The target is a HIT domain-containing protein from Piscirickettsiaceae, and the sequence shown may be a single domain of it. The site is a helical surface flanked by loops and the end of the chain.

Target sequence: MDQVVTDHSPENLSTLFPGTQMVAELPFFSILAKETRVPWLIFIPKYPLENINSTLLLYGQIHRLIEALREMNGMGHYNLAKIGNKNEWLHMHLVFRSEHDEAWPDPVWCREPLEVNPGAAKGLSKMVKTALQQTSASAM

Starting design, a 69-residue minibinder: SVPRLSPAESRRGLEIMERAVGTEDYRGLTPEERSLLRRYAEERVVRPDPLQPEIAPVAKNVLKELDAL

The predicted pose of the binder on its target:
């Protein structure tokens, strides 16, 4: 059973998930951007996902974020996965893929280490923050 | 006829629901929180939001949990 992160401070999250930047902390989960050229988000729930209602609430928010990013920037092809084989802390991966990325056609976690790129993570973070504002305004 | 919540009430109701669902702790809610959560969940069941289709089924479960207290 994966462990749920209870301390979502940027300092603690960067310790638990090295090579990432904080994107946003929401009431149900936090979002990190991996410092890779491939656009790679990590979602860190604040609650266990063995509860179907928690899963529904999380996946609904992820789905709306994916739709917003597709509309903004055409980021259509993606991998969404819960892996957890090495890092025991509960998290989900959302990775946007293209035929030209450095890991194609393999899953990115099979091709680590990838090119380190803090600037790409910063750019991704800005896009996600904009998308979150759009989905929050619509949802209200 | 289930009353409509204000936007502020709806935002707060959702946040209470997320916490109650996530912690699975309904007994820990204050009477005010339970009341708002119930009103929120009732409205979402009768008037589902098509942009958030998962809310109504979750709200149904929340009402079942509140009724069990």
């Amino acid at each position: 059973m994966d462990q749920v992160v209870t301390d979502h401070s940027p300092e603690n999250l960067s310790t638990l998930f090295p090579g990432t930047q904080m994107v946003a902390e929401l009431p149900f989960f936090s979002i990190l951007a991996k410092e890779t050229r491939v656009p790679w988000l990590i979602f860190i729930p604040k609650y266990p996902l063995e509860n179907i209602n928690s899963t529904l609430l999380l996946y609904g928010q992820i789905h709306r974020l994916i739709e917003a990013l597709r509309e903004m920037n055409g980021m259509g092809h993606y991998n969404l996965a819960k892996i957890g084989n090495k890092n025991e802390w509960l998290h989900m991966h959302l990775v946007f893929r293209s035929e030209h990325d450095e890991a194609w056609p393999d899953p990115v976690w099979c091709r680590e280490p990838l090119e380190v790129n803090p600037g790409a993570a910063k750019g991704l973070s800005k896009m996600v923050k904009t998308a979150l504002q759009q989905t929050s305004a619509s949802a209200m | 006829s289930v009353p409509r919540l204000s936007p502020a009430e709806s935002r707060r109701g959702l946040e209470i629901m997320e916490r109650a669902v996530g912690t699975e702790d309904y007994r820990g809610l204050t009477p005010e929180e339970r009341s708002l959560l119930r009103r929120y969940a009732e409205e979402r069941v009768v008037r589902p939001d098509p942009l958030q289709p998962e809310i109504a089924p979750v709200a149904k479960n929340v009402l079942k949990e509140l009724d069990a207290l």

The site's helical part runs from the target's Asn53 to Arg64, with Phe28, Tyr47, Asn51, Ala139 and Met140 among the loop residues around it. All structures and outcomes here are computed, and none has been tested by experiment. Each candidate is made from the best design so far and compared with it.

What happens with Q52R? Predicted binding is about the same, so the starting design stays. Like glutamine, arginine in this binder loop rests against the target's Arg64 and Ala139, but it puts two positive charges close together. Elsewhere, the binder's Val21 loses its backbone hydrogen bond to the target's Asn51.

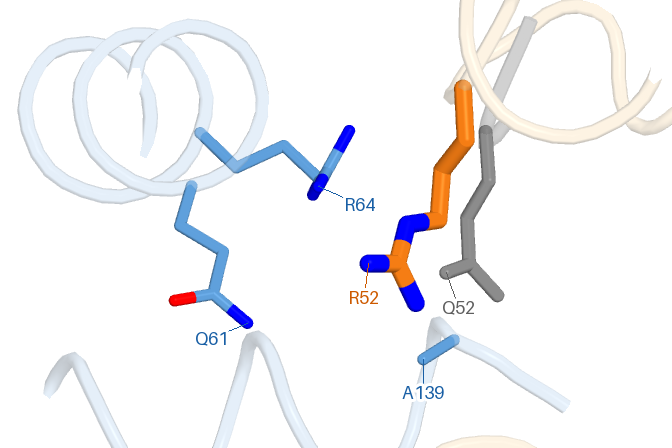
Q52R near the target's Gln61, Arg64 and Ala139, with the old side chain gray, the new one orange and target residues blue. Each close-up shows one of several predicted models, with close polar atoms joined by dashes; some don't hold up in repeat predictions, and the text doesn't count them.

How does Q52V fare? This candidate is predicted to bind more weakly and is dropped. It has no dependable placement on the target, so its contacts are unknown. Short, branched valine may be unable to reach the target's Arg64 and Ala139 as glutamine does.

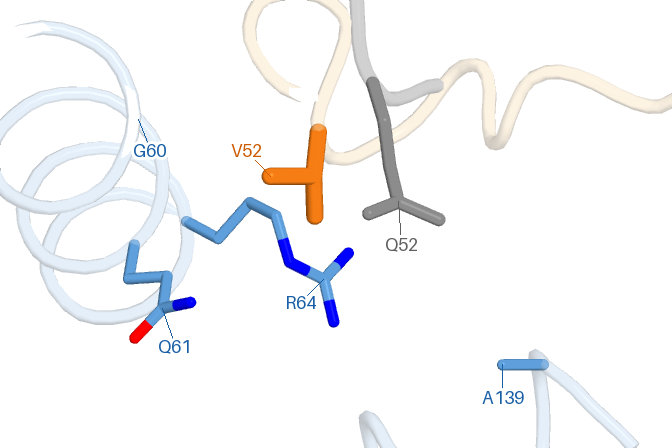
Q52V with the target's Gly60, Gln61, Arg64 and Ala139.

What comes of E24R + Q52F + E54L + N61Q? The predicted effect is negative, and the changes are set aside. Beforehand, the binder's Glu24 hydrogen-bonds to the target's Asn51, its Glu54 forms a salt bridge with the target's Arg64, and its Asn61 lies against the target's Asn53. Leucine cannot make that salt bridge, but with the pose uncertain and Gln52 also replaced, no single change can be blamed.

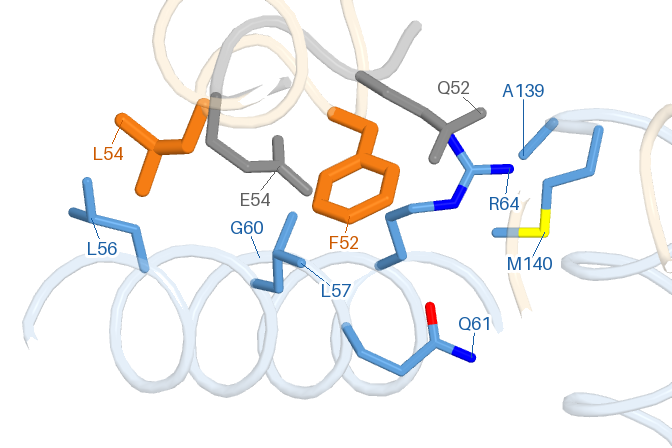
Q52F and E54L with target residues including Leu56, Arg64 and Ala139.

What does V58A do? The result is expected to be a much weaker binder, so valine stays. From the binder's third helix, Val58 nestles against the target's Asn53, Leu56 and Leu57. Alanine yields no reliable pose, and probably leaves too much of this largely hydrophobic patch uncovered.

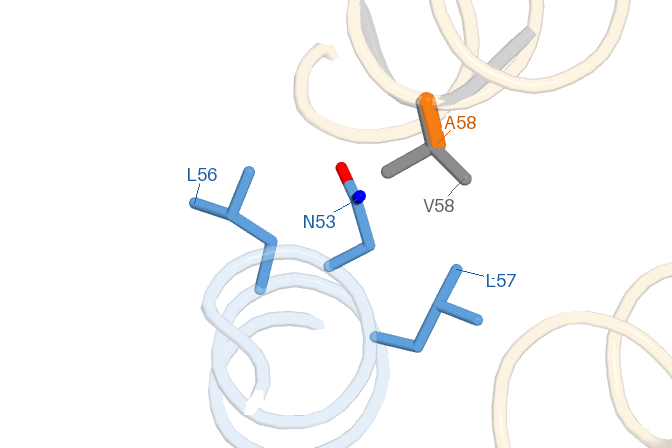
V58A laid onto the earlier design's pose, beside the target's Asn53, Leu56 and Leu57.

And V21N? It is expected to hurt greatly and is not kept. Val21, in the binder's first helix, touches the target's Asn53 and Leu57 while its backbone bonds to the target's Asn51. The candidate cannot be placed with confidence, perhaps because a polar amide is a poor partner for leucine.

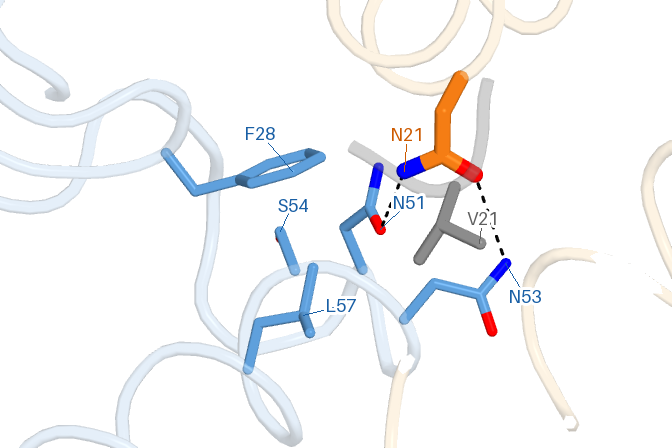
V21N with target residues including Asn51, Asn53 and Leu57.

What about R11G + V21S + L51Y + N61H? Predicted binding is far weaker, with no settled pose, and all are discarded. The changes replace the binder's Arg11 on the target's Met140, its Leu51 at the fringe of the target's Arg64, and its Val21 and Asn61 on the target's Asn53. Serine is another polar replacement for Val21, and glycine can loosen a helix, but their effects cannot be separated.

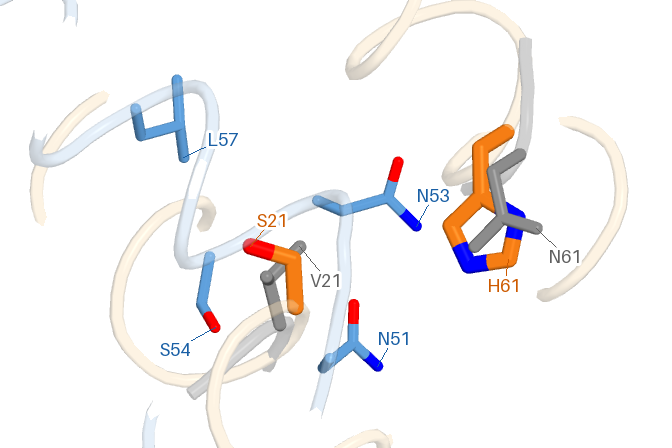
V21S and N61H with the target's Asn51, Asn53, Ser54 and Leu57.

Where does E24K lead? Predicted binding hardly moves, and glutamate is retained. The binder's loop gives up its hydrogen bond to the target's Asn51, but lysine still lies against that residue. This side-chain bond therefore appears dispensable.

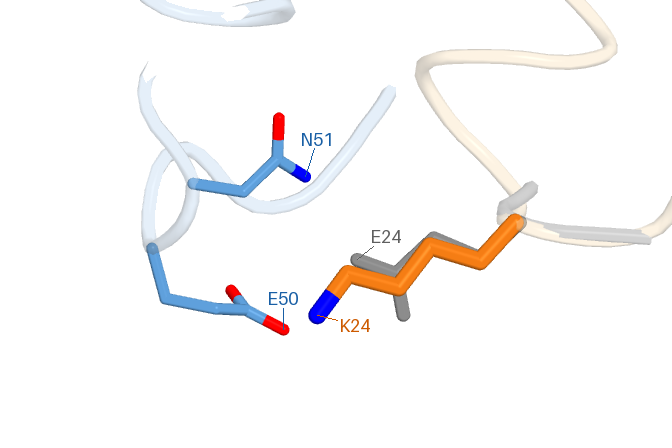
E24K beside the target's Glu50 and Asn51.

What is the effect of V58Y? The candidate is predicted to bind far more weakly and is rejected. No trustworthy pose emerges, and tyrosine is plausibly too bulky for valine's place against the target's Asn53, Leu56 and Leu57. Together with the alanine result, this suggests a tight size requirement.

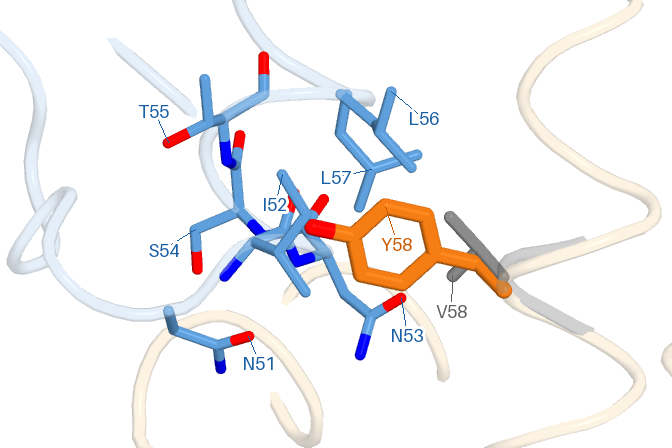
V58Y laid onto the earlier design's pose, with target residues including Asn53, Leu56 and Leu57.

How does E18L + R19E turn out? The pair is expected to hurt and is left behind. In the binder's first helix, Glu18 rests on the target's Phe28 and Arg19 grazes the target's Tyr47. Leucine might seem a natural partner for an aromatic ring, but the new pose is uncertain, and either change could be responsible.

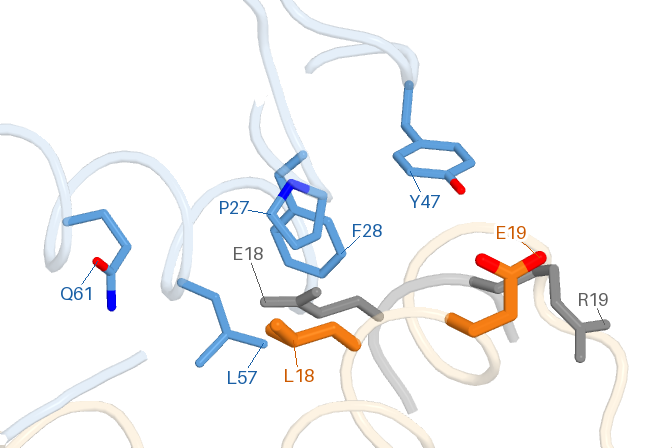
E18L + R19E with target residues including Pro27, Phe28 and Tyr47.

What does L14F bring? The predicted effect is positive, making this the best design so far. Leu14, in the binder's first helix, has no lasting contact with the target, whereas phenylalanine just reaches the target's Leu57 and Gln61. The larger ring may fill space at the interface, though such light contact is only a partial explanation.

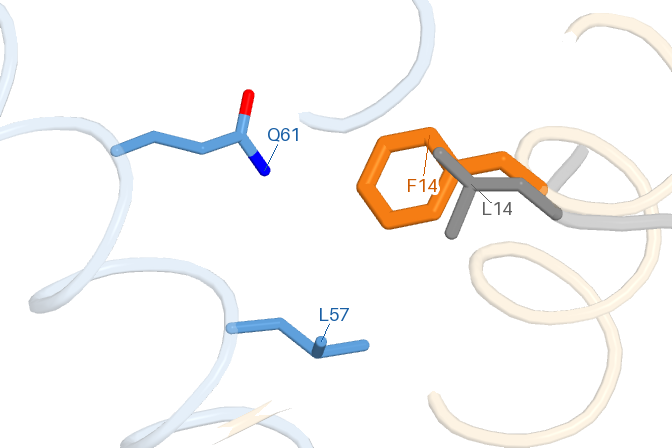
L14F beside the target's Leu57 and Gln61.

What does Q52R do with the binder's Phe14 in place? This candidate is predicted to bind more tightly and becomes the best design so far. Arginine keeps glutamine's contacts with the target's Arg64 and Ala139 and adds a hydrogen bond to the backbone of Ala139, absent when it was tried earlier. That bond may outweigh both the nearby like charge and the lost contact between the binder's Glu15 and the target's Pro27. The same change can fare differently in a different background.

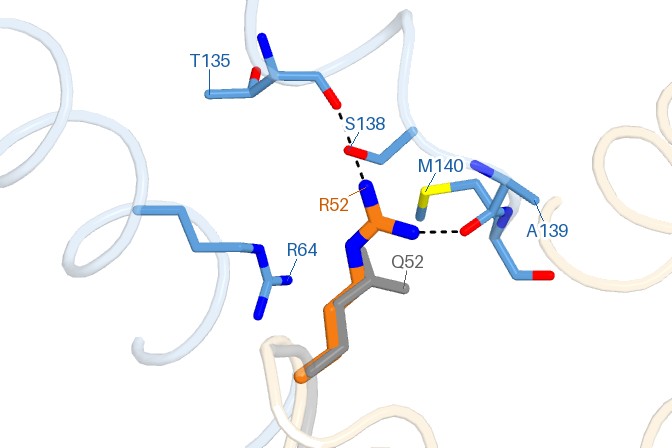
Q52R with target residues including Arg64, Ala139 and Met140.

What follows from Y40F? It is expected to give a weaker binder, so tyrosine remains. Neither ring, in the binder's second helix, touches the target consistently, yet the binder's Arg52 loses its bond to the target's Ala139. Removing the hydroxyl may therefore disturb the interface indirectly.

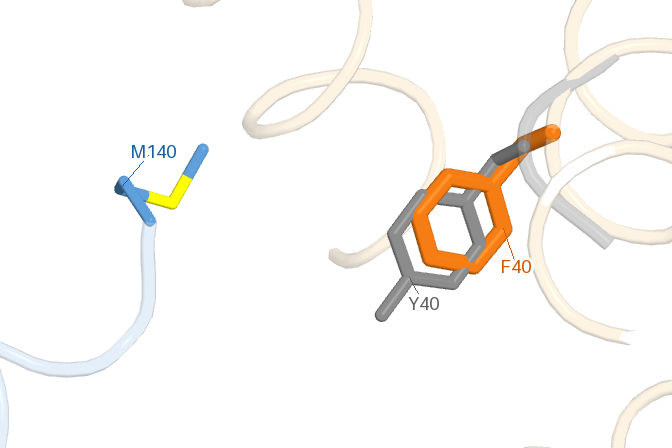
Y40F near the target's Met140.

How does L51R + E54M compare? The predicted effect is strongly negative, and neither change is kept. Methionine preserves the binder's contact with the target's Leu56 and adds Gly60, but forfeits the salt bridge to the target's Arg64. Meanwhile, the binder's new Arg51 brings positive charge near that same arginine. Losing attraction while adding repulsion is a likely cause, though the shares are unknown.

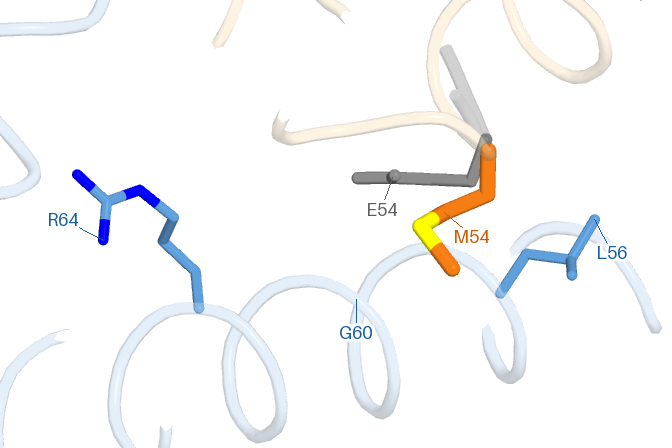
E54M with the target's Leu56, Gly60 and Arg64.

What happens with F14M + V21F? Much weaker binding is predicted, and the pair is dropped. In the best design so far, the binder's Phe14 leans on the target's Met140, and its Val21 fits against the target's Asn53, Ser54 and Leu57. The candidate's placement is unreliable. A ring could crowd valine's spot, but the loss of Phe14 may also matter.

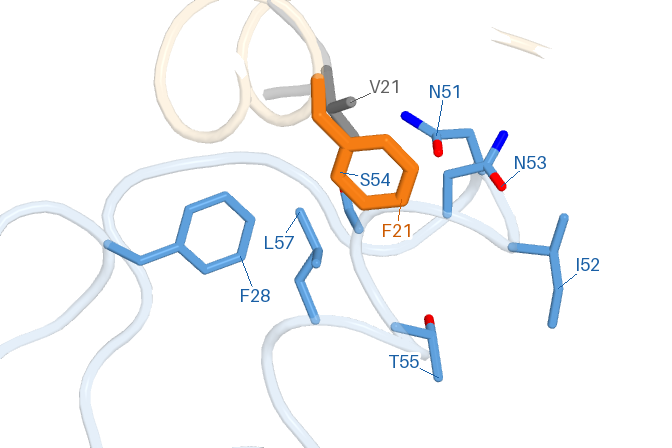
V21F laid onto the earlier design's pose, with target residues including Asn53, Ser54 and Leu57.

What about E43A + L51K? The pair is expected to help and is carried forward. Position 43, in the binder's second helix, stays clear of the target, and Lys51 only brushes the target's Arg64, as leucine did. The binder's Glu15 regains the target's Pro27, but the contacts explain little else. Positive charge at binder position 51 seems tolerable, at least as lysine with Glu54 retained.

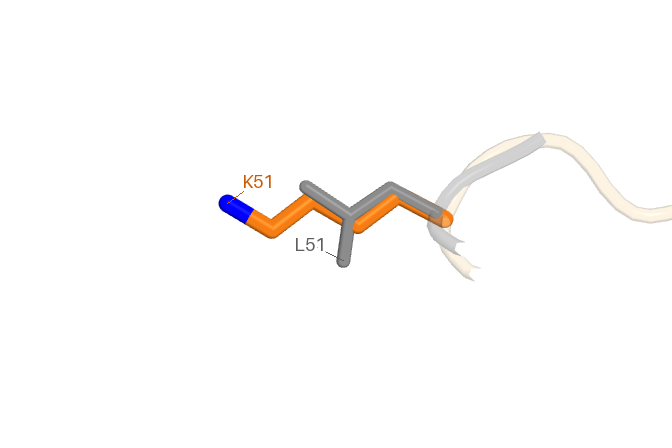
L51K, with no target residue close enough to be drawn.

What comes of G13A + R44A + P57I + K64P? This candidate is expected to be a stronger binder, and all its changes are kept. The binder's Ala44 settles against the target's Met140, which arginine only skimmed, and its Ile57 reaches the target's Leu56, where proline had no steady contact. Binder positions 13 and 64 remain off the interface. Elsewhere, the binder's Phe14 gains contact with the target's Leu57, and its Asn61 hydrogen-bonds to the target's Asn53. Better hydrophobic packing may contribute, but no change can be credited alone.

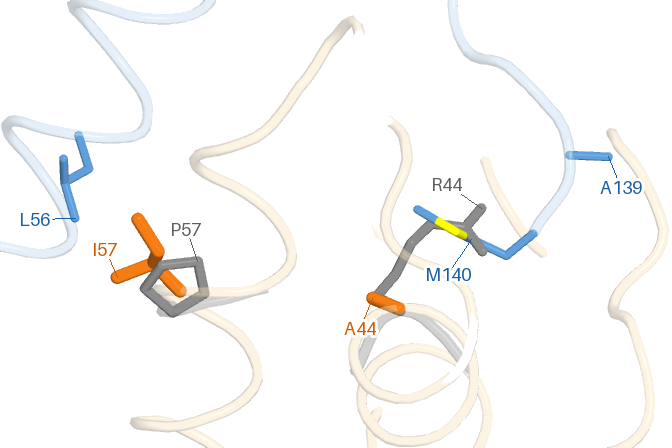
R44A and P57I with the target's Leu56, Ala139 and Met140.

The best design overall carries G13A + L14F + E43A + R44A + L51K + Q52R + P57I + K64P. It has a confidently modelled interface and is predicted to bind far more tightly than the start.

Final sequence: SVPRLSPAESRRAFEIMERAVGTEDYRGLTPEERSLLRRYAEAAVVRPDPKRPEIAIVAKNVLPELDAL

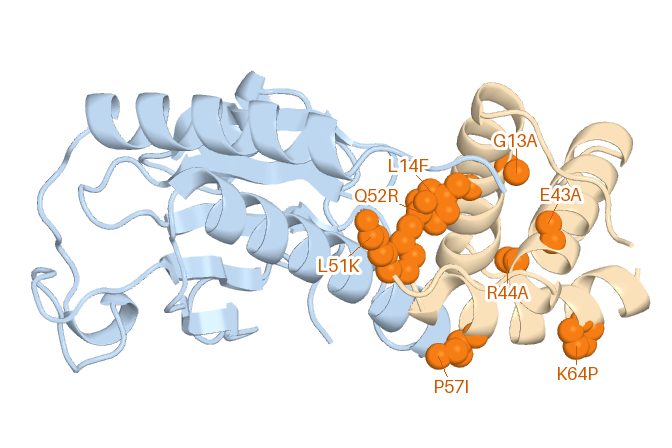
The whole final complex, with the target pale blue, the binder pale orange and side chains that differ from the start as orange spheres.

For this target, the predictions favor closely fitted hydrophobic side chains over its Leu56 and Leu57: valine at binder positions 21 and 58, phenylalanine at 14 and, on evidence from a combined change, isoleucine at 57. Around these, the binder's Val21 backbone bonds to the target's Asn51, its Asn61 to the target's Asn53 and its Glu18 to the target's Gln61. The target's Met140 is surrounded by binder residues including Tyr40, Ala44 and Ile55.

Near the target's Arg64, the predictions favor keeping glutamate at binder position 54 and a long polar side chain at 52. Arginine there is favored once Phe14 is present, although its bond to the target's Ala139 is absent from the final model. Binder position 24 accepts glutamate or lysine. The computed results argue against a much smaller or larger residue at binder position 58, a polar one at 21, valine at 52, removing the hydroxyl of Tyr40, and giving up the salt bridge while adding positive charge nearby.